# A minibinder on 2-oxoacid oxidoreductase

The starting design is an 83-residue minibinder that lays its β-strands across helices and neighbouring loops of the target, 2-oxoacid oxidoreductase (ferredoxin). All structures here are predicted, and every binding outcome is computed from them rather than measured.

Target sequence: MDIEFLKKKAEIVRKHIIRTIKKAGSGHLGGSLSLVEILVTLYFSKMRHDPSNPLWKGRDHLILSKGHAAPALYAVLAEAGYIPLDLLDKLRELGSPLQGHPELTVSGIEMVSGSLGQGLSIGIGMALGMRLKNINSRIYVILGDGELNEGQIWEACMTASKYRLDNLTAIVDRNGLQQEGFTEEIKPLEPLDKKWEAFGWKVFEIDGHDFEQIVWALTEVENVWGKPTVIIANTTKGKGLPEAEGNNLYHSKVPLA

Starting binder: MEYKLGENITLVEADDPEELMEYIKENFPDISEEELDEIYKLLEESKDDVGVYKFKAVNLKGQPIQFFVFRIDDTIFLLAIVI

Modelled complex:
């Protein structure tokens, strides 16, 4: 895999996210920027998909359970060719398909966000459905670390393990910040790796901004049989925009031009 | 066919829209005929579409639920989650 290609795509996608949120005057900049490398690797390296045939039956699937990071998903979909780039300038405009959370009217989006904690359960339903139809597709679910405080997540973990869903991979955007402050100060999650292991999942922990580690983890999950997999991706909220990095004020706030 | 995936999670497999409509009528009594027609039209228009469509309802126990309807190949699935 060409890491330099992925780095160039990430630079472009990061600029799209910043431009889009600045134009809109609102948006979840920090949470969007933390996902850039993960999404770029998924869409330009690992996922089987085709922007010219967005409903291809053999495609892999992405569920963005942290729906407030929708601008990151829109930016990567535009760069991949699912939607026109100039549509990004219409984020949150009246009548625009691009709203604060993903909607099915946008090419390449397959799930409307539910309540916090439901994305993993939906991923389980899809992964089991693919198994029942003998379709060799993978389901990726991106979770915010703050969303792991929802009890439904852990019920889903037991279910995925019970059904041995090895075509299901959760990716935790572990940035340690949520709207109320630092996650460990609000409601501690650690030891997160041991929690997932105790529920029967295979765990990988990476630097979520290091393309070599992301590519490695996404390759290794394909070699895990009989267990669902989780990638705990350690990220920096606001990565690539120094005034926003690690700053809770930019959870939904837009930097001045 | 119905699969109980946990206390609060049910997956339903249906071969055609008519089968799913009957399940919805029987299990979500608050669904209006207008909503059923909407779901039916979405299923007919999305014959090859895997999209996930979200609906709200109340189950037979009176519990609020969200259900998601999606198609994989020519098979229809409903995932019901108690909120």
């Amino acid at each position: 895999m060409d890491i330099e290609f992925l780095k160039k795509k990430a630079e472009i996608v990061r600029k799209h996210i910043i431009r889009t949120i600045k134009k809109a005057g609102s948006g979840h900049l920090g949470g969007s920027l933390s996902l850039v490398e993960i999404l770029v690797t998924l869409y330009f390296s690992k996922m089987r998909h085709d922007p010219s045939n967005p409903l291809w039956k053999g495609r892999d699937h992405l569920i963005l359970s942290k729906g407030h990071a929708a601008p990151a998903l829109y930016a990567v979909l535009a760069e991949a060719g699912y939607i026109p780039l100039d549509l990004l300038d219409k984020l949150r405009e009246l009548g625009s398909p691009l709203q604060g959370h993903p909607e099915l009217t946008v090419s390449g989006i397959e799930m409307v966000s539910g309540s916090l904690g439901q994305g993993l359960s939906i991923g389980i339903g899809m992964a089991l459905g693919m198994r029942l139809k003998n379709i060799n597709s993978r389901i990726y679910v991106i979770l915010g670390d703050g969303e792991l405080n929802e009890g439904q997540i852990w019920e889903a973990c037991m279910t995925a393990s019970k059904y041995r869903l090895d075509n299901l991979t959760a990716i935790v955007d572990r940035n340690g910040l949520q709207q109320e402050g630092f996650t460990e100060e609000i409601k501690p999650l650690e030891p997160l790796d041991k929690k997932w292991e105790a529920f029967g999942w295979k765990v990988f922990e990476i630097d979520g901004h290091d393309f070599e580690q992301i590519v490695w983890a996404l390759t290794e999950v394909e070699n895990v049989w009989g267990k669902p997999t989780v990638i705990i991706a350690n990220t920096t909220k606001g990565k690539g925009l120094p005034e926003a990095e690690g700053n809770n004020l930019y959870h939904s706030k837009v930097p001045l031009a | 066919m119905e699969y109980k995936l946990g206390e609060n999670i049910t997956l339903v497999e249906a071969d055609d829209p008519e089968e799913l409509m009957e399940y919805i009528k029987e299990n979500f009594p608050d669904i209006s005929e207008e909503e059923l027609d909407e779901i039916y039209k979405l299923l007919e228009e999305s014959k090859d579409d895997v999209g996930v469509y979200k609906f709200k309802a109340v189950n037979l126990k009176g519990q609020p639920i969200q259900f998601f309807v999606f198609r994989i190949d020519d098979t229809i699935f409903l995932l019901a989650i108690v909120i």

In the middle of the interface, binder residues F68, F70, I72, F77 and L79, on strands 4 and 5, cover the target helix from I122 to K133. On one side, binder Y3, L5 and L11 meet a patch formed by target L128, L132 and Y163. On the other, the binder loop carrying V52 runs alongside target E110 and M111. Polar contacts reach target K57, Q118 and E155.

Each variant adds mutations to the incumbent, the best binder so far. Its mutations carry forward only if it ranks higher.

## The flanking loops and the first strands

Variant 1 combines E7R and V52P. The backbone of E7 hydrogen-bonds to target E155, while V52 pairs its backbone with that of target E110 and rests against E110 and M111. Predicted binding is essentially unchanged, and the starting design stays. R7 has no steady partner, and P52, which lacks an amide hydrogen, keeps only the contact with target M111. The lost backbone bonds appear dispensable in this setting.

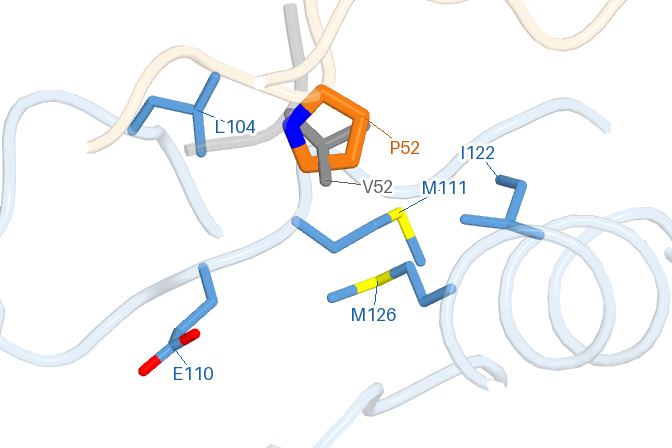
V52P beside target E110 and M111, with the old side chain in gray, the new one in orange and target residues in blue. Only one of the repeated predictions is pictured each time, with dashes for its possible hydrogen bonds; the text goes by what most predictions agree on, which may be fewer bonds.

Variant 2 makes L5I and L11V. Both leucines touch target L128, and L5 also meets target Y163 and forms a backbone hydrogen bond to target T159. The result is a large predicted loss. The binder can no longer be placed reliably, so there are no new contacts to interpret. The β-branched replacements may lack the reach or shape that this patch requires.

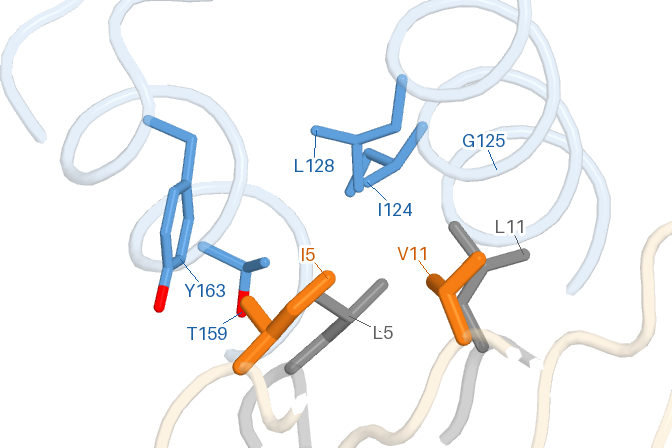
L5I and L11V with target L128, T159 and Y163.

## Around target K133

Variant 3 pairs K54S with T75E. K54 hydrogen-bonds to the backbone of target S113, and T75 lies against target K133 and hydrogen-bonds to it. The variant ranks far lower. S54 makes no steady contact, while E75 forms a salt bridge with target K133. The new charge pair may not repay the cost of desolvating it, or the lost lysine bond may matter more.

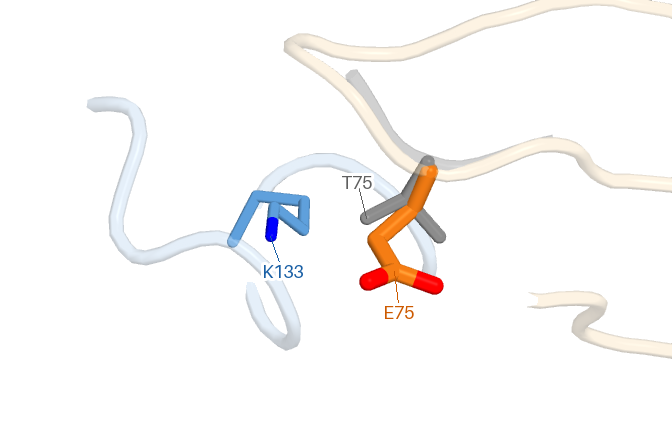
T75E next to target K133.

Variant 4 carries D49A and D74G, both in loops. D49 touches target L55, and D74 has no regular partner. The ranking hardly moves. A49 now meets target L104, and binder D73 settles against target K57, K133 and I135. Neither of the removed carboxylates seems essential.

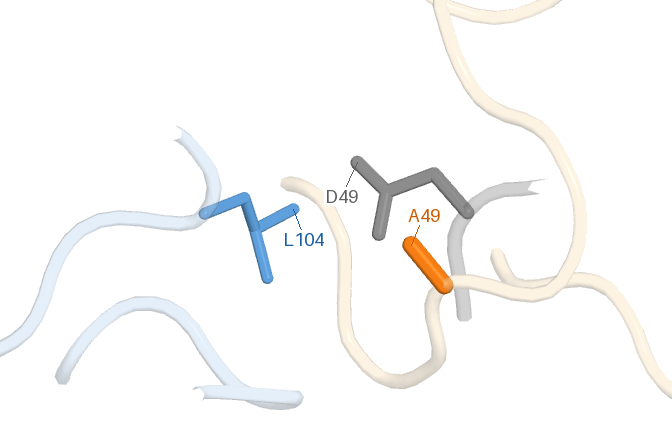
D49A near target L104, with the old binder laid onto the new pose.

Variant 5 introduces F70M and T75I. F70 covers target G125 and M126, and T75 hydrogen-bonds to target K133. The pair is predicted to destabilize the complex greatly. M70 reaches only target G125, I75 touches target K133 without a hydrogen bond, and binder F77 loses that lysine. A glycine leaves a shallow hollow on a helix, which a ring plausibly covers better than methionine does, though the missing hydroxyl may also contribute.

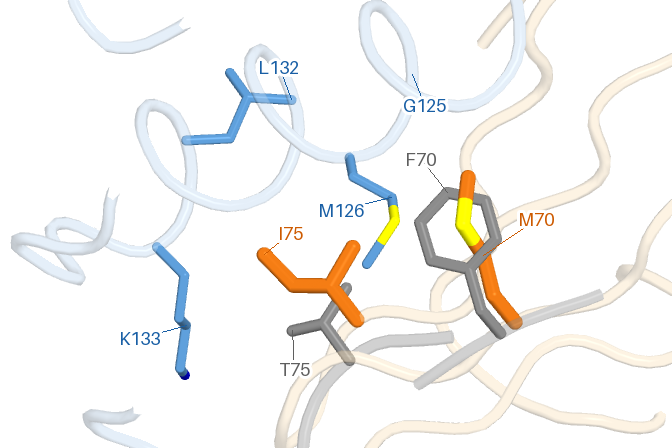
F70M and T75I against target G125, M126, L132 and K133.

## Target Q118, I122 and the adjoining loop

Variant 6 joins E7K to F68Y. E7 has its backbone bond to target E155, and F68 sits on target I122. Predicted binding is stronger, and this variant becomes the incumbent. Y68 keeps the contact with target I122 and also touches and hydrogen-bonds to target Q118, whereas K7 only grazes target E155. The tyrosine is the likelier source of the gain, since it adds a polar bond without giving up the ring, but the two mutations are not tested separately.

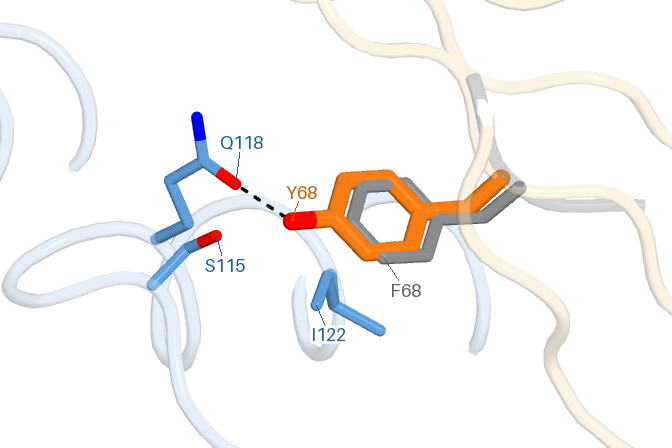
F68Y with target S115, Q118 and I122.

Variant 7, built on the design with K7 and Y68, adds G51P and V52S. G51 skims target L104 and E110, and V52 in this incumbent touches target M111 and I122. The variant is expected to be a weaker binder. P51 fits more closely against target L104 and E110. S52 keeps the backbone bond to target E110 but loses I122, and binder F70 slips off target G125. The loss of valine's nonpolar bulk is a plausible cause.

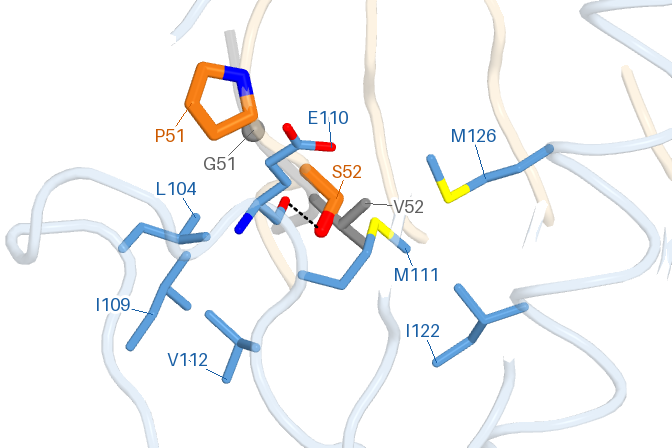
G51P and V52S among target L104, E110, M111 and I122.

Variant 8 makes Y3L, Y68W and I81F. Y3 touches target L132, Y68 spans target Q118 and I122, and I81 meets target Q118 and S121. It ranks lower. L3 shifts to target Y163 and F81 extends to target Q152, but W68 forms no hydrogen bond to target Q118, and binder Q66 loses one to target S115. The larger rings may disturb this polar cluster.

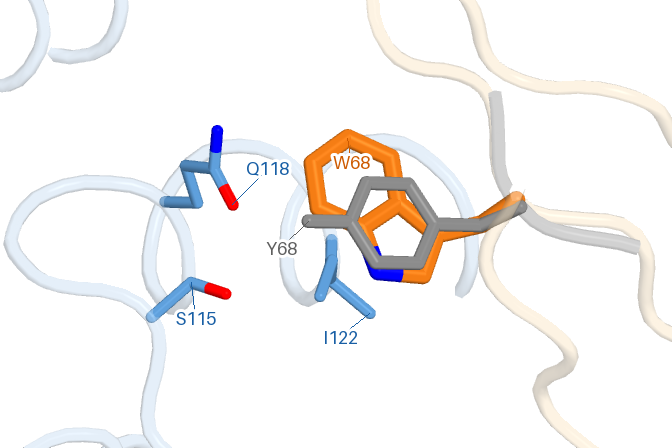
Y68W beside target S115, Q118 and I122.

Variant 9 combines G51P with Q66N. G51 lies lightly against target L104 and E110, and Q66 hydrogen-bonds to target S115 and Q118. There is no clear predicted gain or loss. P51 again makes closer contact, N66 holds target Q118 but not S115, and the backbone of binder V82 bonds to target Q152. Proline's tolerance here points toward V52S as the liability in variant 7.

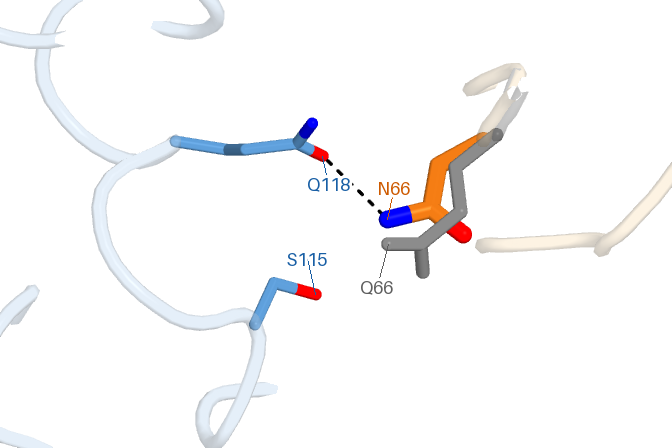
Q66N facing target S115 and Q118.

## Along the central helix

Variant 10 carries L11M and I83L. L11 rests on target L128, while the terminal I83 only brushes target Q118. It ranks level with the incumbent. M11 trades target L128 for G125, and L83 remains marginal. A long, flexible nonpolar side chain can apparently stand in for leucine at position 11.

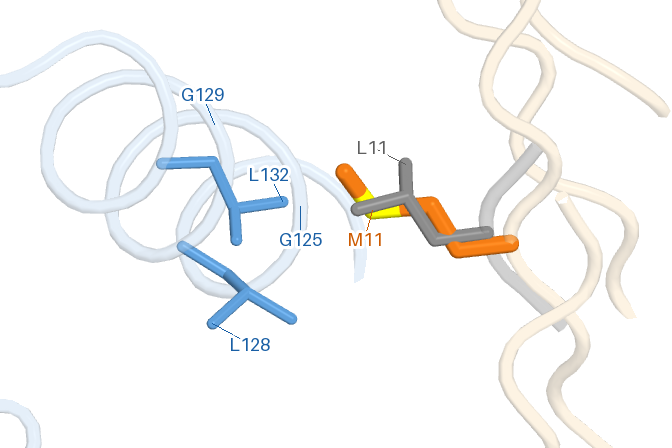
L11M near target G125, L128, G129 and L132.

Variant 11 introduces Q66E and Y68T. Both original residues hydrogen-bond to target Q118, with Q66 also reaching target S115 and Y68 covering target I122. Predicted binding is weaker. E66 preserves the glutamine's hydrogen bonds, but T68 loses target Q118 and scarcely reaches I122. Removal of the ring is the likelier cause, although the added charge could also carry a cost.

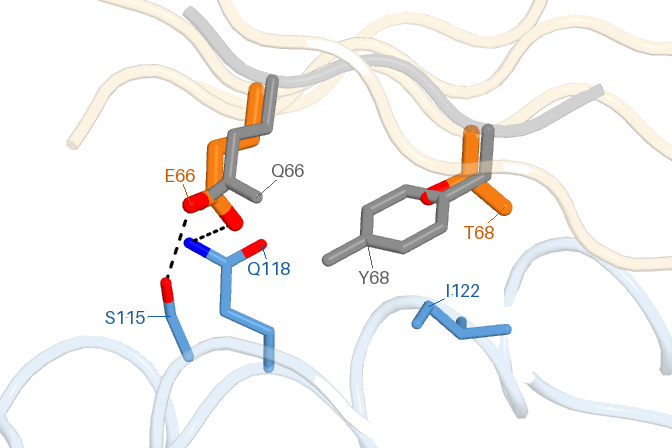
Q66E and Y68T with target S115, Q118 and I122.

Variant 12 makes E13S and D73E. E13 has a glancing contact with target L132, and D73 forms a salt bridge with target K57. The predicted stability of the complex stays about the same. S13 has no lasting contact, and E73 lies against target K57, K133 and I135 without the salt bridge. Either the broader contact compensates, or the bridge contributes little.

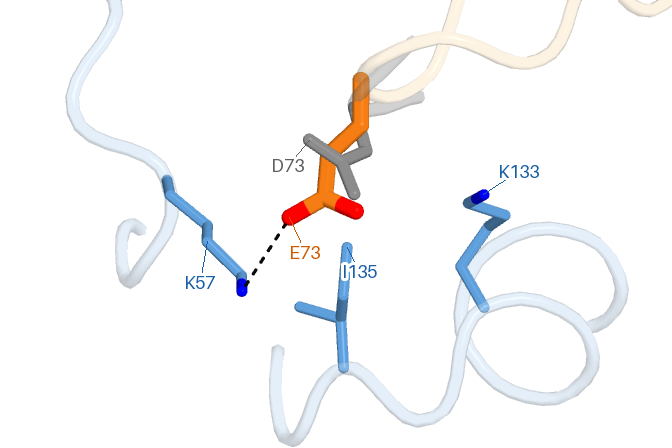
D73E among target K57, K133 and I135.

Variant 13 pairs V52N with L79T. Both original residues touch target I122, and V52 also meets target M111. The outcome is a predicted loss. N52 retains target M111 and the backbone bond to E110, T79 only skims target S121 and G125, and neither holds target I122. As with V52S, polar replacements seem poorly suited to covering this isoleucine.

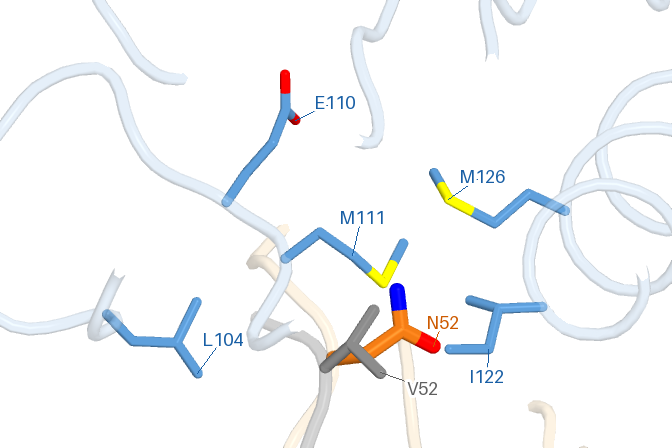
V52N near target E110, M111, I122 and M126.

Variant 14 changes three aromatic residues with Y3W, F70L and F77W. Y3 touches target L132, F70 covers target G125 and M126, and F77 covers target G129 and K133. It is expected to be a much weaker binder. W3 spreads over target L128, L132 and Y163, and binder E13 gains a salt bridge to target K133. However, L70 loses target G125, and W77 exchanges target K133 for L132. Together with variant 5, this suggests that the fit of the phenylalanines matters more than added contacts nearby.

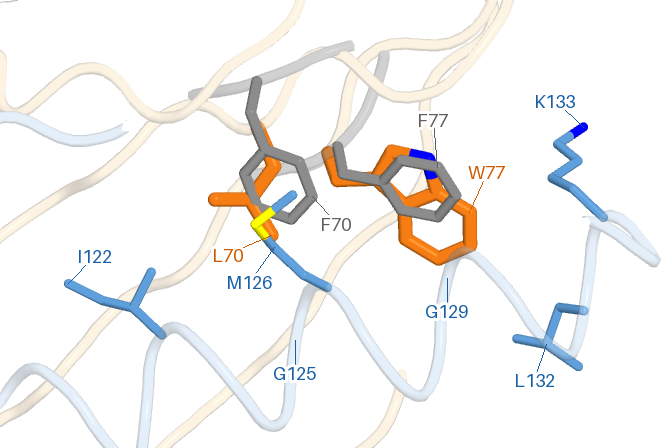
F70L and F77W over target G125, M126, G129, L132 and K133.

## The helix ends and the neighbouring patch

Variant 15 combines D49A, Y68F and T75S. D49 is in slight contact with target L55, while Y68 and T75 hydrogen-bond to target Q118 and K133, respectively. These mutations are predicted to destabilize the complex. A49 rests on target L55 and S75 keeps its hydrogen bond, but F68 loses target Q118, and binder Q66 loses target S115. This mirrors variant 6 and supports a role for the tyrosine hydroxyl, again without isolating it.

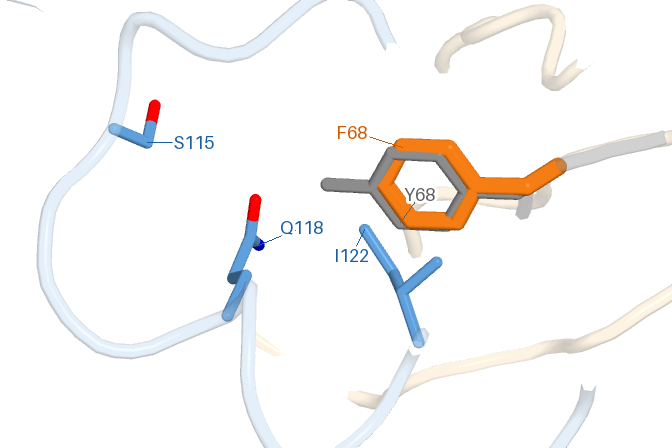
Y68F alongside target S115, Q118 and I122.

Variant 16 makes L5D, L11R and D49E. The leucines share target L128, L5 also touches target Y163, and D49 grazes target L55. Predicted binding is far weaker. D5 hydrogen-bonds to target Y163 but leaves L128, R11 lies on target L128, and E49 meets target L55. Binder Y3 also loses target L132. Placing charges against a nonpolar patch probably costs more in desolvation than a new hydrogen bond returns.

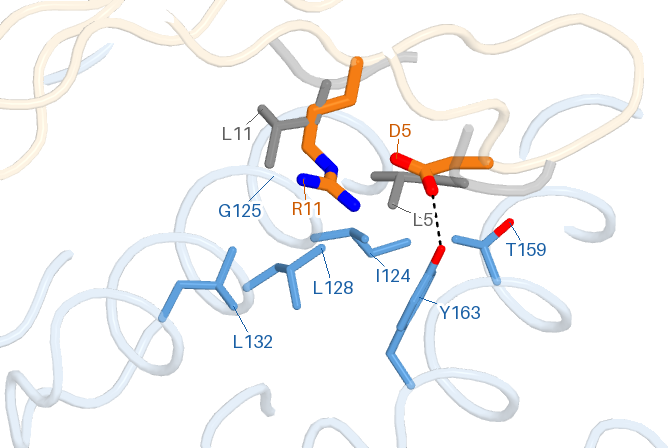
L5D and L11R against target L128, L132, T159 and Y163.

Variant 17 carries I9Y, D73Q and T75E. I9 touches target E155, D73 pairs with target K57, and T75 hydrogen-bonds to target K133. It ranks lower than the incumbent. Y9 gains a hydrogen bond to target S121, Q73 gives up the salt bridge to target K57, and E75 forms one with target K133. Meanwhile binder I72, L79 and I81 each lose contact with part of the central helix. The new polar bonds may come at the expense of the sheet's close fit.

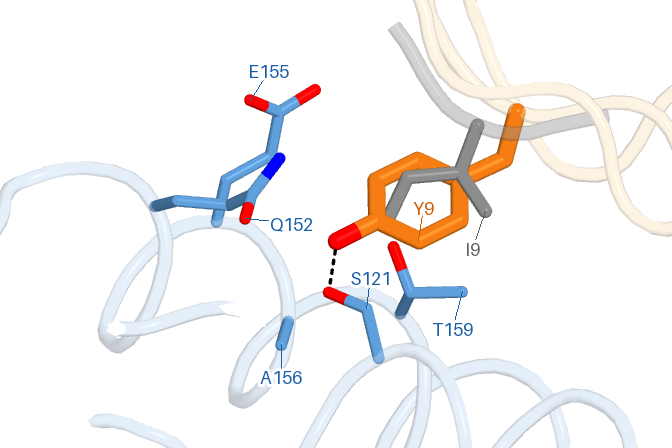
I9Y with target S121, Q152, E155 and T159.

Variant 18 introduces Y3F, K47P and Q66N. Y3 rests on target L132, K47 has no steady target contact, and Q66 hydrogen-bonds to target S115 and Q118. The result is a predicted gain, and the variant becomes the incumbent. F3 keeps target L132, and N66 retains the hydrogen bonds while nestling against target Q118. Binder I9 gains target S121, L79 gains target G125, and the V82 backbone bonds to target Q152. Several of these changes also appear in variant 9 without benefit, so the contacts do not fully explain the result. Proline may stiffen its loop, or phenylalanine may better suit the nonpolar patch.

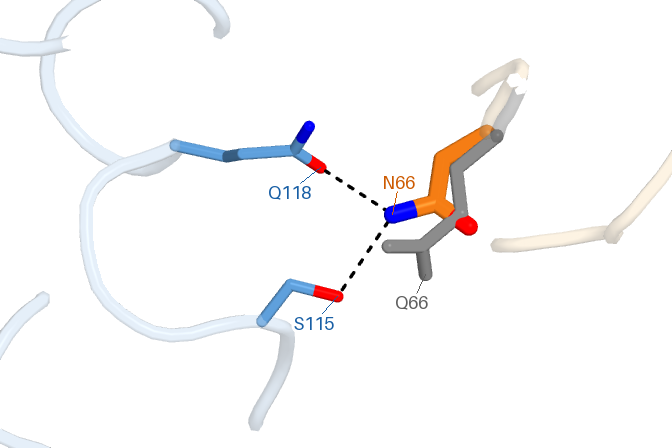
Q66N beside target S115 and Q118.

## The interface as a whole

Variant 18 is the best design overall. It carries Y3F, E7K, K47P, Q66N and F68Y, and it ranks far higher than the starting design.

Final binder: MEFKLGKNITLVEADDPEELMEYIKENFPDISEEELDEIYKLLEESPDDVGVYKFKAVNLKGQPINFYVFRIDDTIFLLAIVI

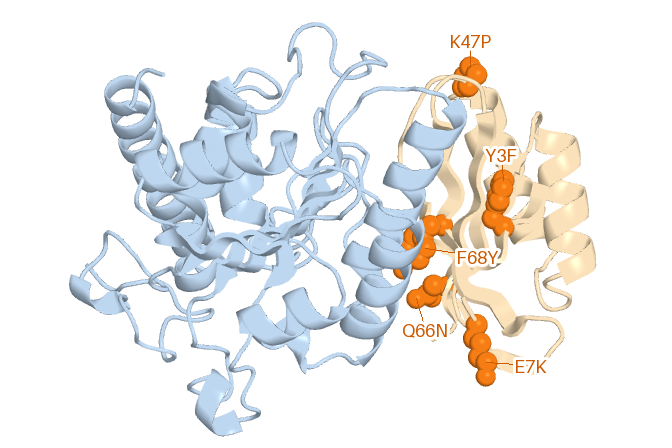
The final complex, with the target in pale blue, the binder in pale orange and the side chains that differ from the start as orange spheres.

Because every variant changes more than one residue, the preferences of single positions are inferences. The predictions favor a closely fitted nonpolar sheet over the target's central helix. Binder F70 and F77 cover target G125 and G129, with I72 alongside, while V52 and L79 supply nonpolar contact to target I122. At the patch around target L128, they favor leucine at binder position 5 and leucine or methionine at 11, with F3 on nearby target L132.

The favored polar groups sit at the ends of this surface. Binder Y68 offers a ring to target I122 and a hydroxyl to target Q118, an amide at position 66 reaches target S115 and Q118, and T75 hydrogen-bonds to target K133. Binder loop positions 7, 49, 51, 73 and 74 appear more forgiving.

The predictions disfavor charged or β-branched residues at binder positions 5 and 11, small polar residues at 52 and 79, and replacement of Y68, F70 or T75. They also argue against adding a salt bridge, hydrogen bond or larger ring when doing so loosens the existing fit against the helix.